# Mutating a nanobody against a PadR regulator domain

The target is a transcription regulator PadR N-terminal domain-containing protein from Alphaproteobacteria.

Target sequence: MVGKTDNDDVLERWISQARKGYFEMLLLARVSAGRAYGYQIVASLKHAPGFESLAEGTVYPVLSRMKKDGLVTAEWVAEETGAPRKYYTITDRGAAALARMRAVWTRMGEVLDAQGDTA

Starting nanobody, numbered sequentially: QVQLQESGGGLVQAGGSLRLSCAASGSTLRLVYNGWYRQAPGKEREQVAGIFSDGKTYYADSVKGRFTISRDNDTVYLQMNSLKPEDTAVYYCAAAYETRPGSTDTDDYWGQGTQVTVSS

In silico complex, binder last:
């Protein structure tokens, strides 16, 4: 049995860095599936590696930057019950950016797999 | 360009009243939503009340029946009655404006805050 708990620090350090590289992609992907507000985004992403403790306070600054970049829009909506919510909707520019991000992600997986097969 | 200035905060005994005002300037675009938020030391900022351009309002359960939000032109008010020590916080005004005429997209703006202190 190899690869026990003594490697947990290495994995945790790697995940901490790696999540910075895919956080925006995951946010755009969630909003692409349908408009969403902060709680819904957190709920859908907390299952991803490195985001188990994700909070709305971490998500909003990135959404704000994506809005300034033209990747999403934001609308205040009155709910029938409960607090008004700010919903984010992906733009055409955001959808195009997401498609390119997905392609890059897929290619990285292909490159990784090739390292194990080459002689 | 958009500036929000809160006023009307201060020290008041429990059971008393205060009226907060938030004057907005610097935009010719349509104001979609105003909100009053508060933040007590060591706590997260929370929405206390809100009003939409069509007049629909929201109140947090903790203030229902005691606080009333209203708007007159470019000024939004929060009437706070029957104040309790737990209402002590910095109160912030927020406004959301259309980014262009007829757009559902908005930009948010915040005031610098006004202190409300309720002594027991």
């Amino acid at each position: 049995m190899v690869g026990k708990t003594d490697n947990d620090d290495v994995l945790e350090r790697w995940i901490s860095q790696a999540r910075k590289g895919y956080f925006e992609m995951l946010l755009l992907a969630r909003v692409s599936a349908g408009r969403a507000y902060g709680y819904q985004i957190v709920a859908s992403l907390k299952h991803a590696p490195g985001f188990e403790s994700l909070a709305e306070g971490t998500v909003y600054p990135v959404l704000s930057r994506m809005k300034k970049d033209g990747l999403v829009t934001a609308e205040w909506v009155a709910e029938e019950t409960g607090a008004p919510r700010k919903y984010y909707t992906i733009t055409d520019r955001g959808a195009a950016a997401l498609a390119r991000m997905r392609a890059v992600w897929t290619r990285m997986g292909e490159v990784l797999d090739a390292q194990g097969d080459t002689a | 360009q958009v500036q929000l200035q809160e006023s009307g905060g201060g020290l008041v005994q429990a059971g008393g009243s205060l009226r907060l005002s938030c004057a907005a300037s610097g935009s010719t675009l349509r104001l979609v939503y105003n909100g009053w938020y508060r933040q007590a030391p060591g706590k997260e900022r929370e929405q206390v009340a809100g009003i939409f351009s069509d007049g629909k309002t929201y109140y947090a359960d903790s203030v229902k029946g005691r606080f009333t939000i209203s708007r007159d032109n470019d000024t939004v008010y929060l009437q706070m009655n029957s104040l309790k020590p737990e209402d002590t916080a910095v109160y912030y005004c927020a406004a959301a404006y259309e980014t262009r005429p007829g757009s559902t997209d908005t930009d948010d703006y915040w005031g610098q805050g006004t202190q409300v202190t309720v002594s027991s």

All structures and binding outcomes here come from computer predictions, and none is a laboratory measurement.

## Design 1: Asp105→His

With Asp105→His in CDR3, the nanobody is predicted to bind far worse than the starting design. The aspartate forms a salt bridge with the target's Lys67, rests against Thr73 and hydrogen-bonds to the backbone of Ala74. Histidine is bulkier and lacks the negative charge, which probably explains why the mutant cannot be placed reliably on the target.

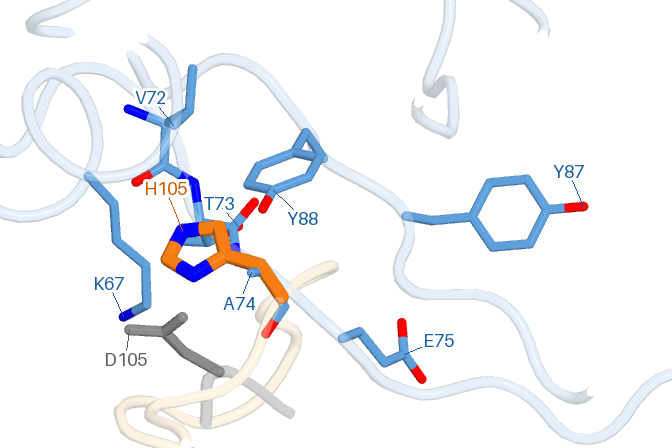
Asp105→His on the earlier pose near the target's Lys67, Thr73 and Ala74, with the old side chain gray, the new one orange and target residues blue. The close-ups each come from a single predicted structure, whose polar contacts are dashed; some don't hold up in repeat predictions, and the text doesn't count them.

## Design 2: Asp108→Gly

Asp108→Gly, also in CDR3, is predicted to bind worse than the start. Asp108 pairs with the target's Lys86 and both touches and hydrogen-bonds to Trp76. Glycine has no side chain for either job. It makes no consistent contact, and the nanobody docks differently.

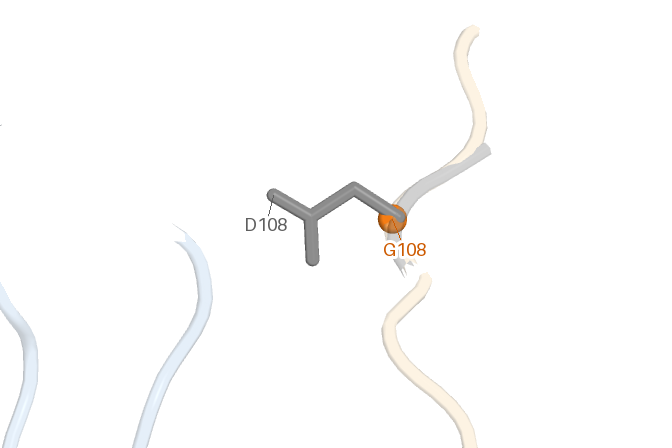
Asp108→Gly in the new pose, with no target residue near enough to draw.

## Design 3: Asp108→Tyr

Trying Asp108→Tyr also gives worse predicted binding. The nanobody adopts another pose, with the tyrosine against the target's Ala83 and Pro84 instead of Trp76 and Lys86. An aromatic ring offers more surface, but apparently not enough to replace a charge pair and a hydrogen bond.

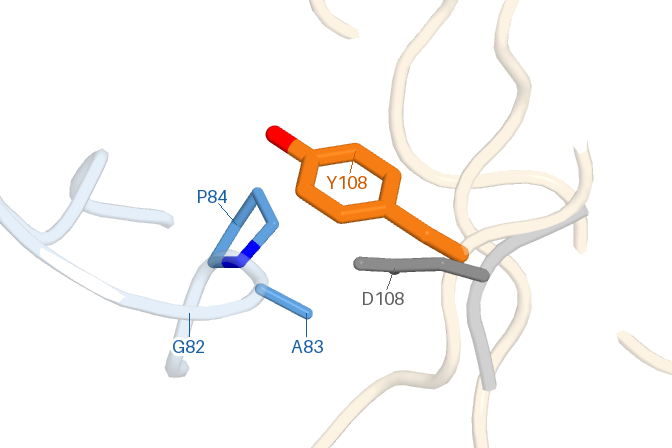
Asp108→Tyr in the new pose, beside the target's Gly82, Ala83 and Pro84.

## Design 4: Tyr58→Asn

In CDR2, Tyr58→Asn is predicted to bind worse than the starting design. The tyrosine lies against a target loop at Gly82, Ala83 and Pro84, where small residues and a proline suit a flat ring. The shorter, polar asparagine only grazes Ala78, and the pose shifts.

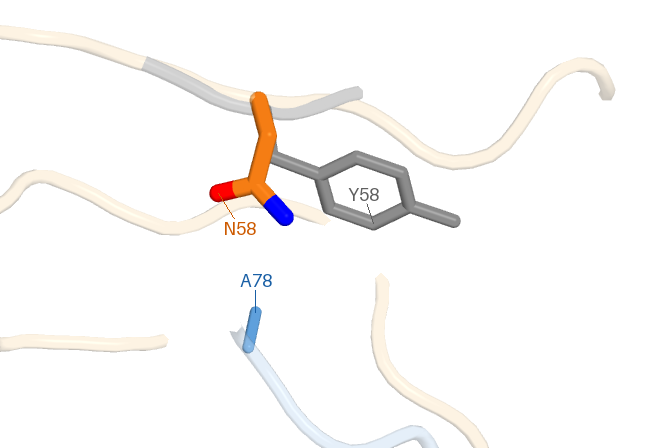
Tyr58→Asn in the new pose, near the target's Ala78.

## Design 5: Ala96→Tyr

Predicted binding is far worse with Ala96→Tyr in CDR3. The alanine's methyl group sits against the target's Trp76, and with tyrosine there, no dependable complex emerges. The likely cause is too little room for a second large ring.

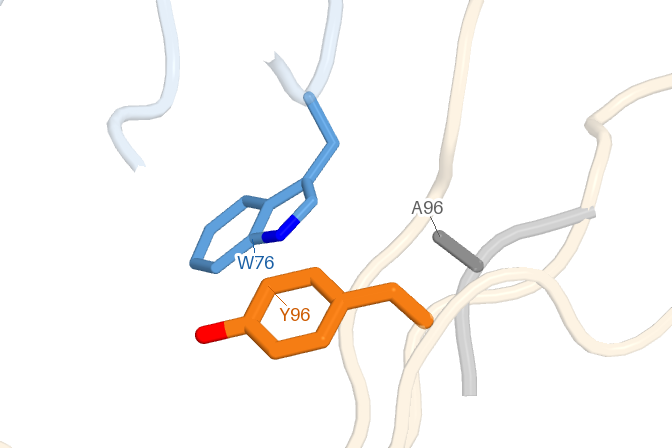
Ala96→Tyr beside the target's Trp76.

## Design 6: Tyr58→Trp

Back in CDR2, Tyr58→Trp is predicted to bind better than the start. Tryptophan keeps the contacts with the target's Gly82, Ala83 and Pro84 and adds a hydrogen bond to the Gly82 backbone. Together with the asparagine result, this suggests that the loop favors a broad aromatic surface. This becomes the best design so far, and Trp58 carries forward.

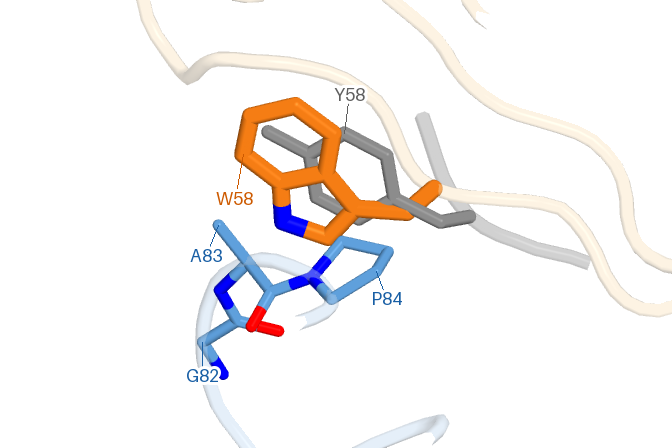
Tyr58→Trp against the target's Gly82, Ala83 and Pro84.

## Design 7: Ala96→Val

Adding Ala96→Val makes predicted binding worse than in the best design so far. Valine still touches the target's Trp76, but the nanobody's Phe52 loses contact with that ring and Asp108 loses its hydrogen bond to it. The binder's Thr104 also leaves the target's Glu75. Even two extra methyl groups seem to disturb the fit.

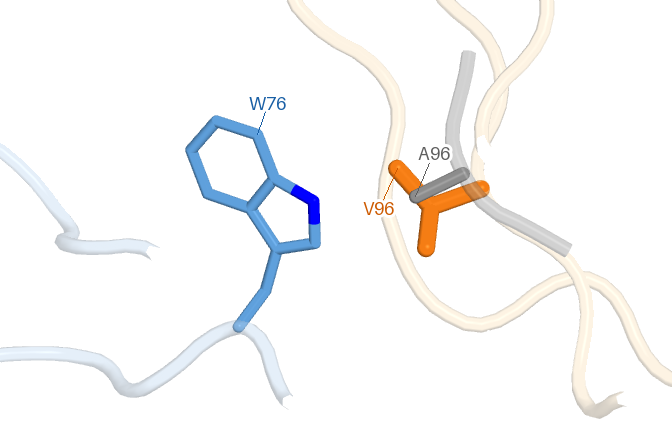
Ala96→Val next to the target's Trp76.

## Design 8: Asp108→Arg

The Asp108→Arg design is predicted to bind worse than the best so far. The links to the target's Trp76 and Lys86 disappear, and in a different pose the arginine merely brushes Thr81, Gly82 and Ala83. Its positive charge would repel Lys86, though glycine and tyrosine suggest that losing the aspartate is costly in itself.

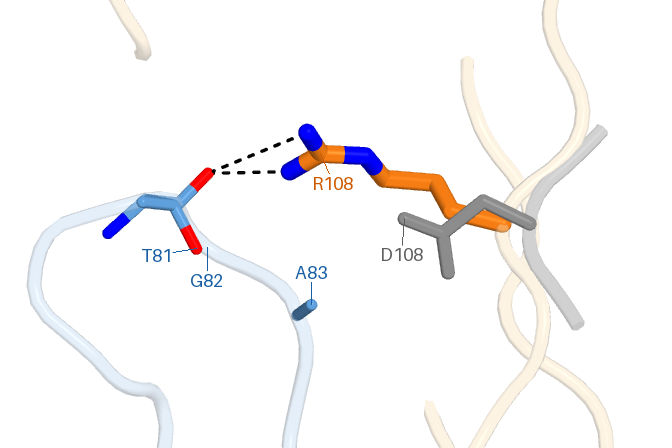
Asp108→Arg in the new pose, near the target's Thr81, Gly82 and Ala83.

## Design 9: Ala96→Gln

With Ala96→Gln, the design is expected to bind far worse. Like alanine, glutamine touches the target's Trp76, but the hydrogen bond from the binder's Asp108 to that residue is lost. This alone does not explain the size of the drop. Still, all three larger side chains fare worse here, which points to a tight space.

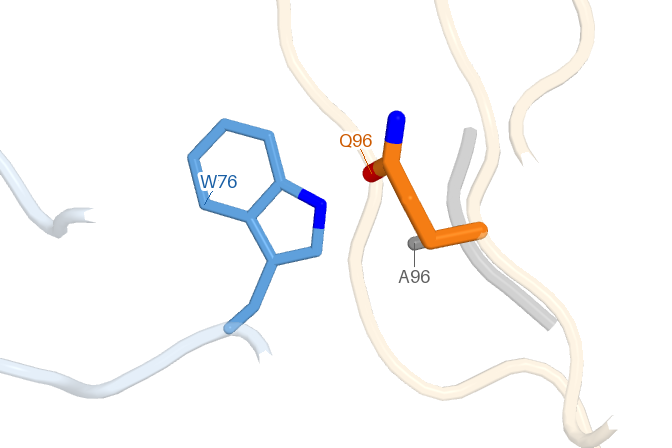
Ala96→Gln alongside the target's Trp76.

## Design 10: Thr106→His

Thr106→His, in CDR3, is predicted to bind better than the best design so far. Threonine uses its backbone to hydrogen-bond to the target's Lys67 and to the backbone of Ala74. Histidine keeps both bonds, while giving up a further one to Ala74. It also reaches along the target's strand, lying against Glu75 and Trp76 and hydrogen-bonding to the Trp76 backbone.

Elsewhere, the nanobody's Lys56 gains a hydrogen bond to the backbone of the target's Glu79. The gain plausibly comes from a ring that can both pack and hydrogen-bond without disrupting the backbone pairing. His106 joins Trp58 in the new best design so far.

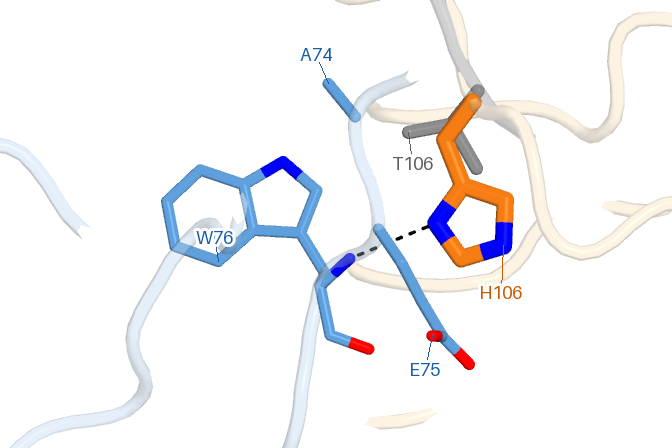
Thr106→His along the target's Ala74, Glu75 and Trp76.

## Design 11: Asp107→Glu

Next door, Asp107→Glu is predicted to bind about as well as the best design so far. Both acids form a salt bridge with the target's Lys67, whose flexible side chain can probably accommodate the extra length. With nothing gained, Asp107 stays.

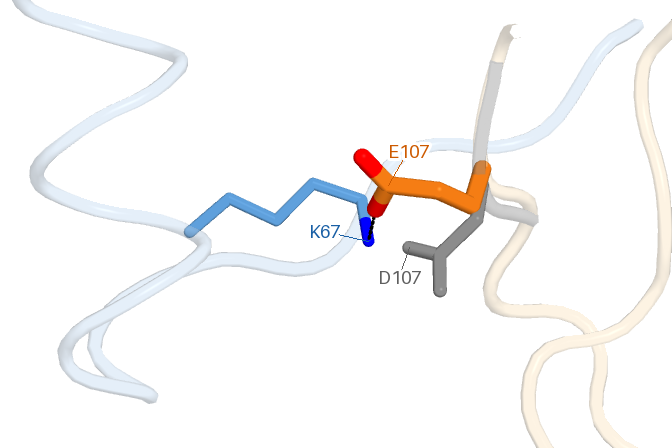
Asp107→Glu with the target's Lys67.

## Design 12: His106→Asp

Predicted binding gets worse with His106→Asp. The aspartate finds a salt bridge with the target's Lys68, but gives up histidine's contacts with Lys67, Ala74, Glu75 and Trp76.

As the pose shifts, the binder's Thr99 and Asp107 make new contacts with Lys67, and Pro101 meets Thr73. Meanwhile, the binder's Asp105 loses its salt bridge to Lys67, Thr104 leaves Glu75, and Lys56 loses its bond to Glu79. The new contacts seem a poor trade for the fit along the strand.

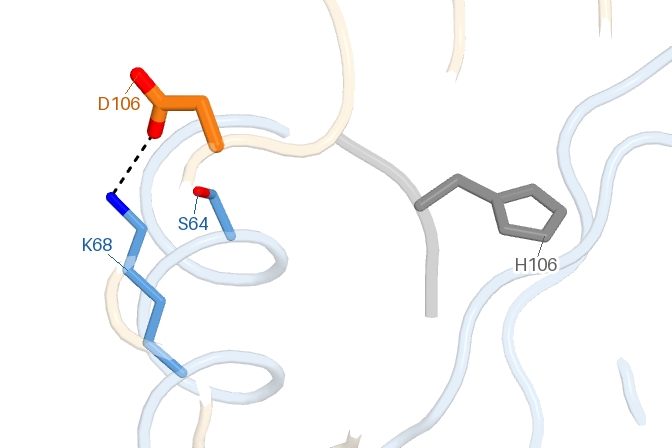
His106→Asp in the new pose, near the target's Ser64 and Lys68.

## Design 13: Tyr33→Ser

In CDR1, Tyr33→Ser is predicted to bind far worse. Tyrosine touches both Trp76 and Pro84 of the target, and serine is probably too small to cover those rings. The modelled mutant has no reliable position on the target.

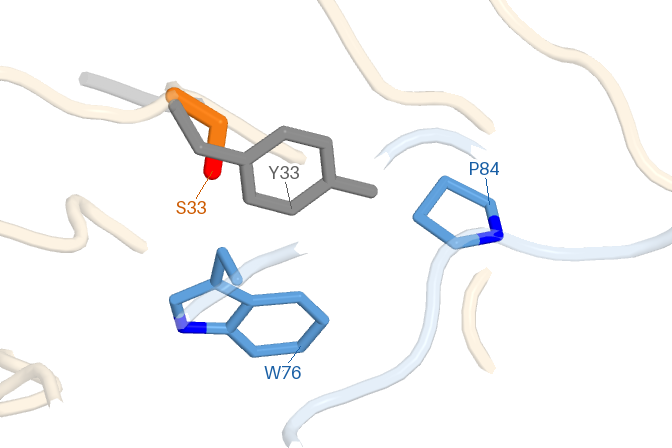
Tyr33→Ser on the earlier pose, with the target's Trp76 and Pro84.

## Design 14: Thr99→Ser

Thr99→Ser, in CDR3, leaves predicted binding essentially unchanged. Threonine only skims the target's Lys67, and serine makes no lasting contact, so the missing methyl group seems to matter little. Thr99 is retained.

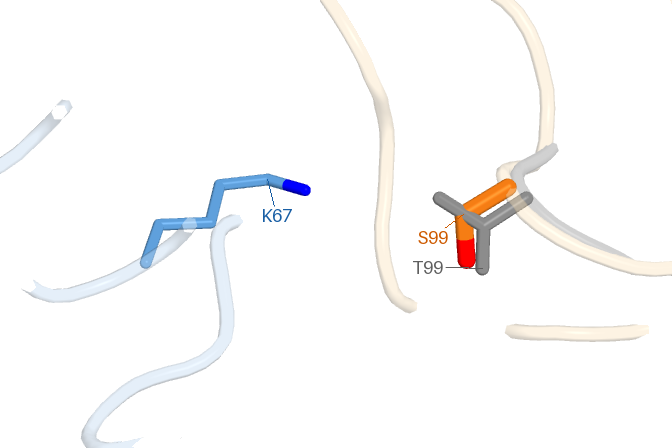
Thr99→Ser near the target's Lys67.

## Design 15: Asp107→Lys

The Asp107→Lys mutant is predicted to bind far worse than the best design so far. It swaps a salt-bridge partner of the target's Lys67 for a like charge, with Lys68 also nearby, and yields no trustworthy pose. Since glutamate is tolerated, charge appears to matter more here than exact length.

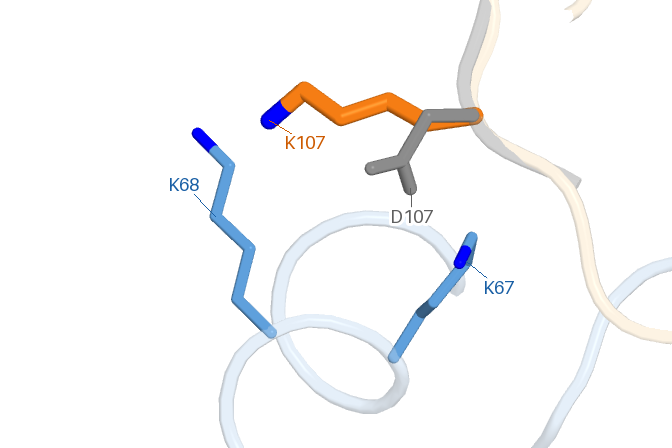
Asp107→Lys on the earlier pose, near the target's Lys67 and Lys68.

## Design 16: Thr99→Asp

For Thr99→Asp, predicted binding is far worse. The original residue hardly touches the target's Lys67, yet the mutant cannot be docked with confidence, so the contacts offer no explanation. Given that neutral serine is tolerated, another negative charge may unsettle a loop that already holds Asp105, Asp107 and Asp108.

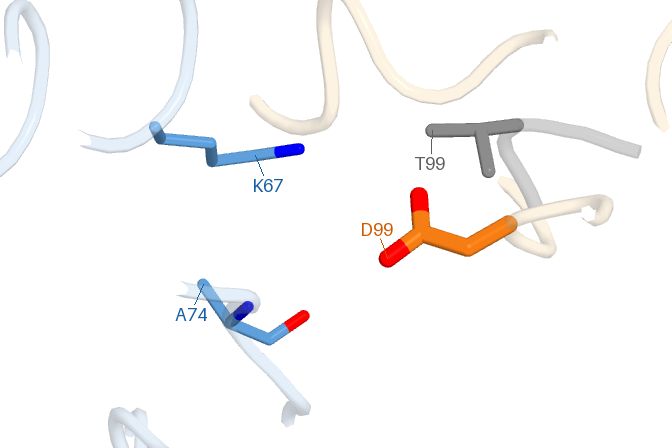
Thr99→Asp on the earlier pose, near the target's Lys67 and Ala74.

## What this target wants

The best design overall is Design 10, carrying Tyr58→Trp and Thr106→His. It is predicted to bind far better than the start, with moderate confidence in the modelled interface.

Final sequence: QVQLQESGGGLVQAGGSLRLSCAASGSTLRLVYNGWYRQAPGKEREQVAGIFSDGKTWYADSVKGRFTISRDNDTVYLQMNSLKPEDTAVYYCAAAYETRPGSTDHDDYWGQGTQVTVSS

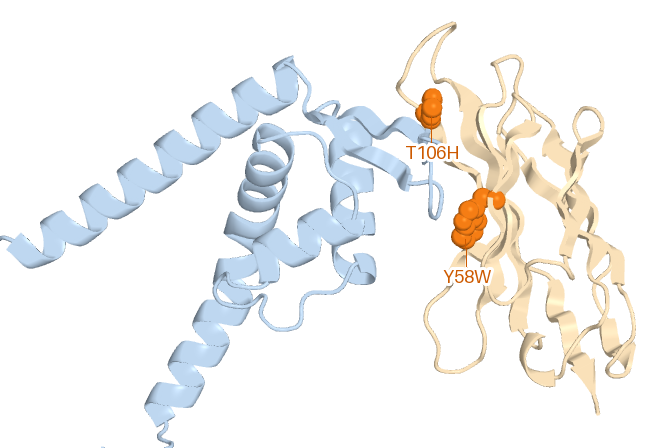
The final complex, with the target pale blue, the nanobody pale orange, and the Tyr58→Trp and Thr106→His side chains as orange spheres.

The predictions favor aromatic side chains around the target's Trp76 and Pro84. The binder's Tyr33 and Phe52 touch both, although Phe52 was never varied. Position 58 does best as tryptophan, covering the target's Ala83 and Pro84. Its hydrogen bond to Gly82 is absent from the final complex, so packing looks like the steadier contribution. Position 96 favors a small alanine against Trp76.

In CDR3, the predictions favor histidine at 106, pairing with the target's strand from Ala74 to Trp76, and acids on either side. The binder's Asp105 and either aspartate or glutamate at 107 engage the target's Lys67, while Asp108 holds Lys86 and Trp76.

The changes predicted to hurt are small polar residues at 33 or 58, extra bulk at 96, loss or reversal of the charge at 105, 107 or 108, and an added aspartate at 99 or 106.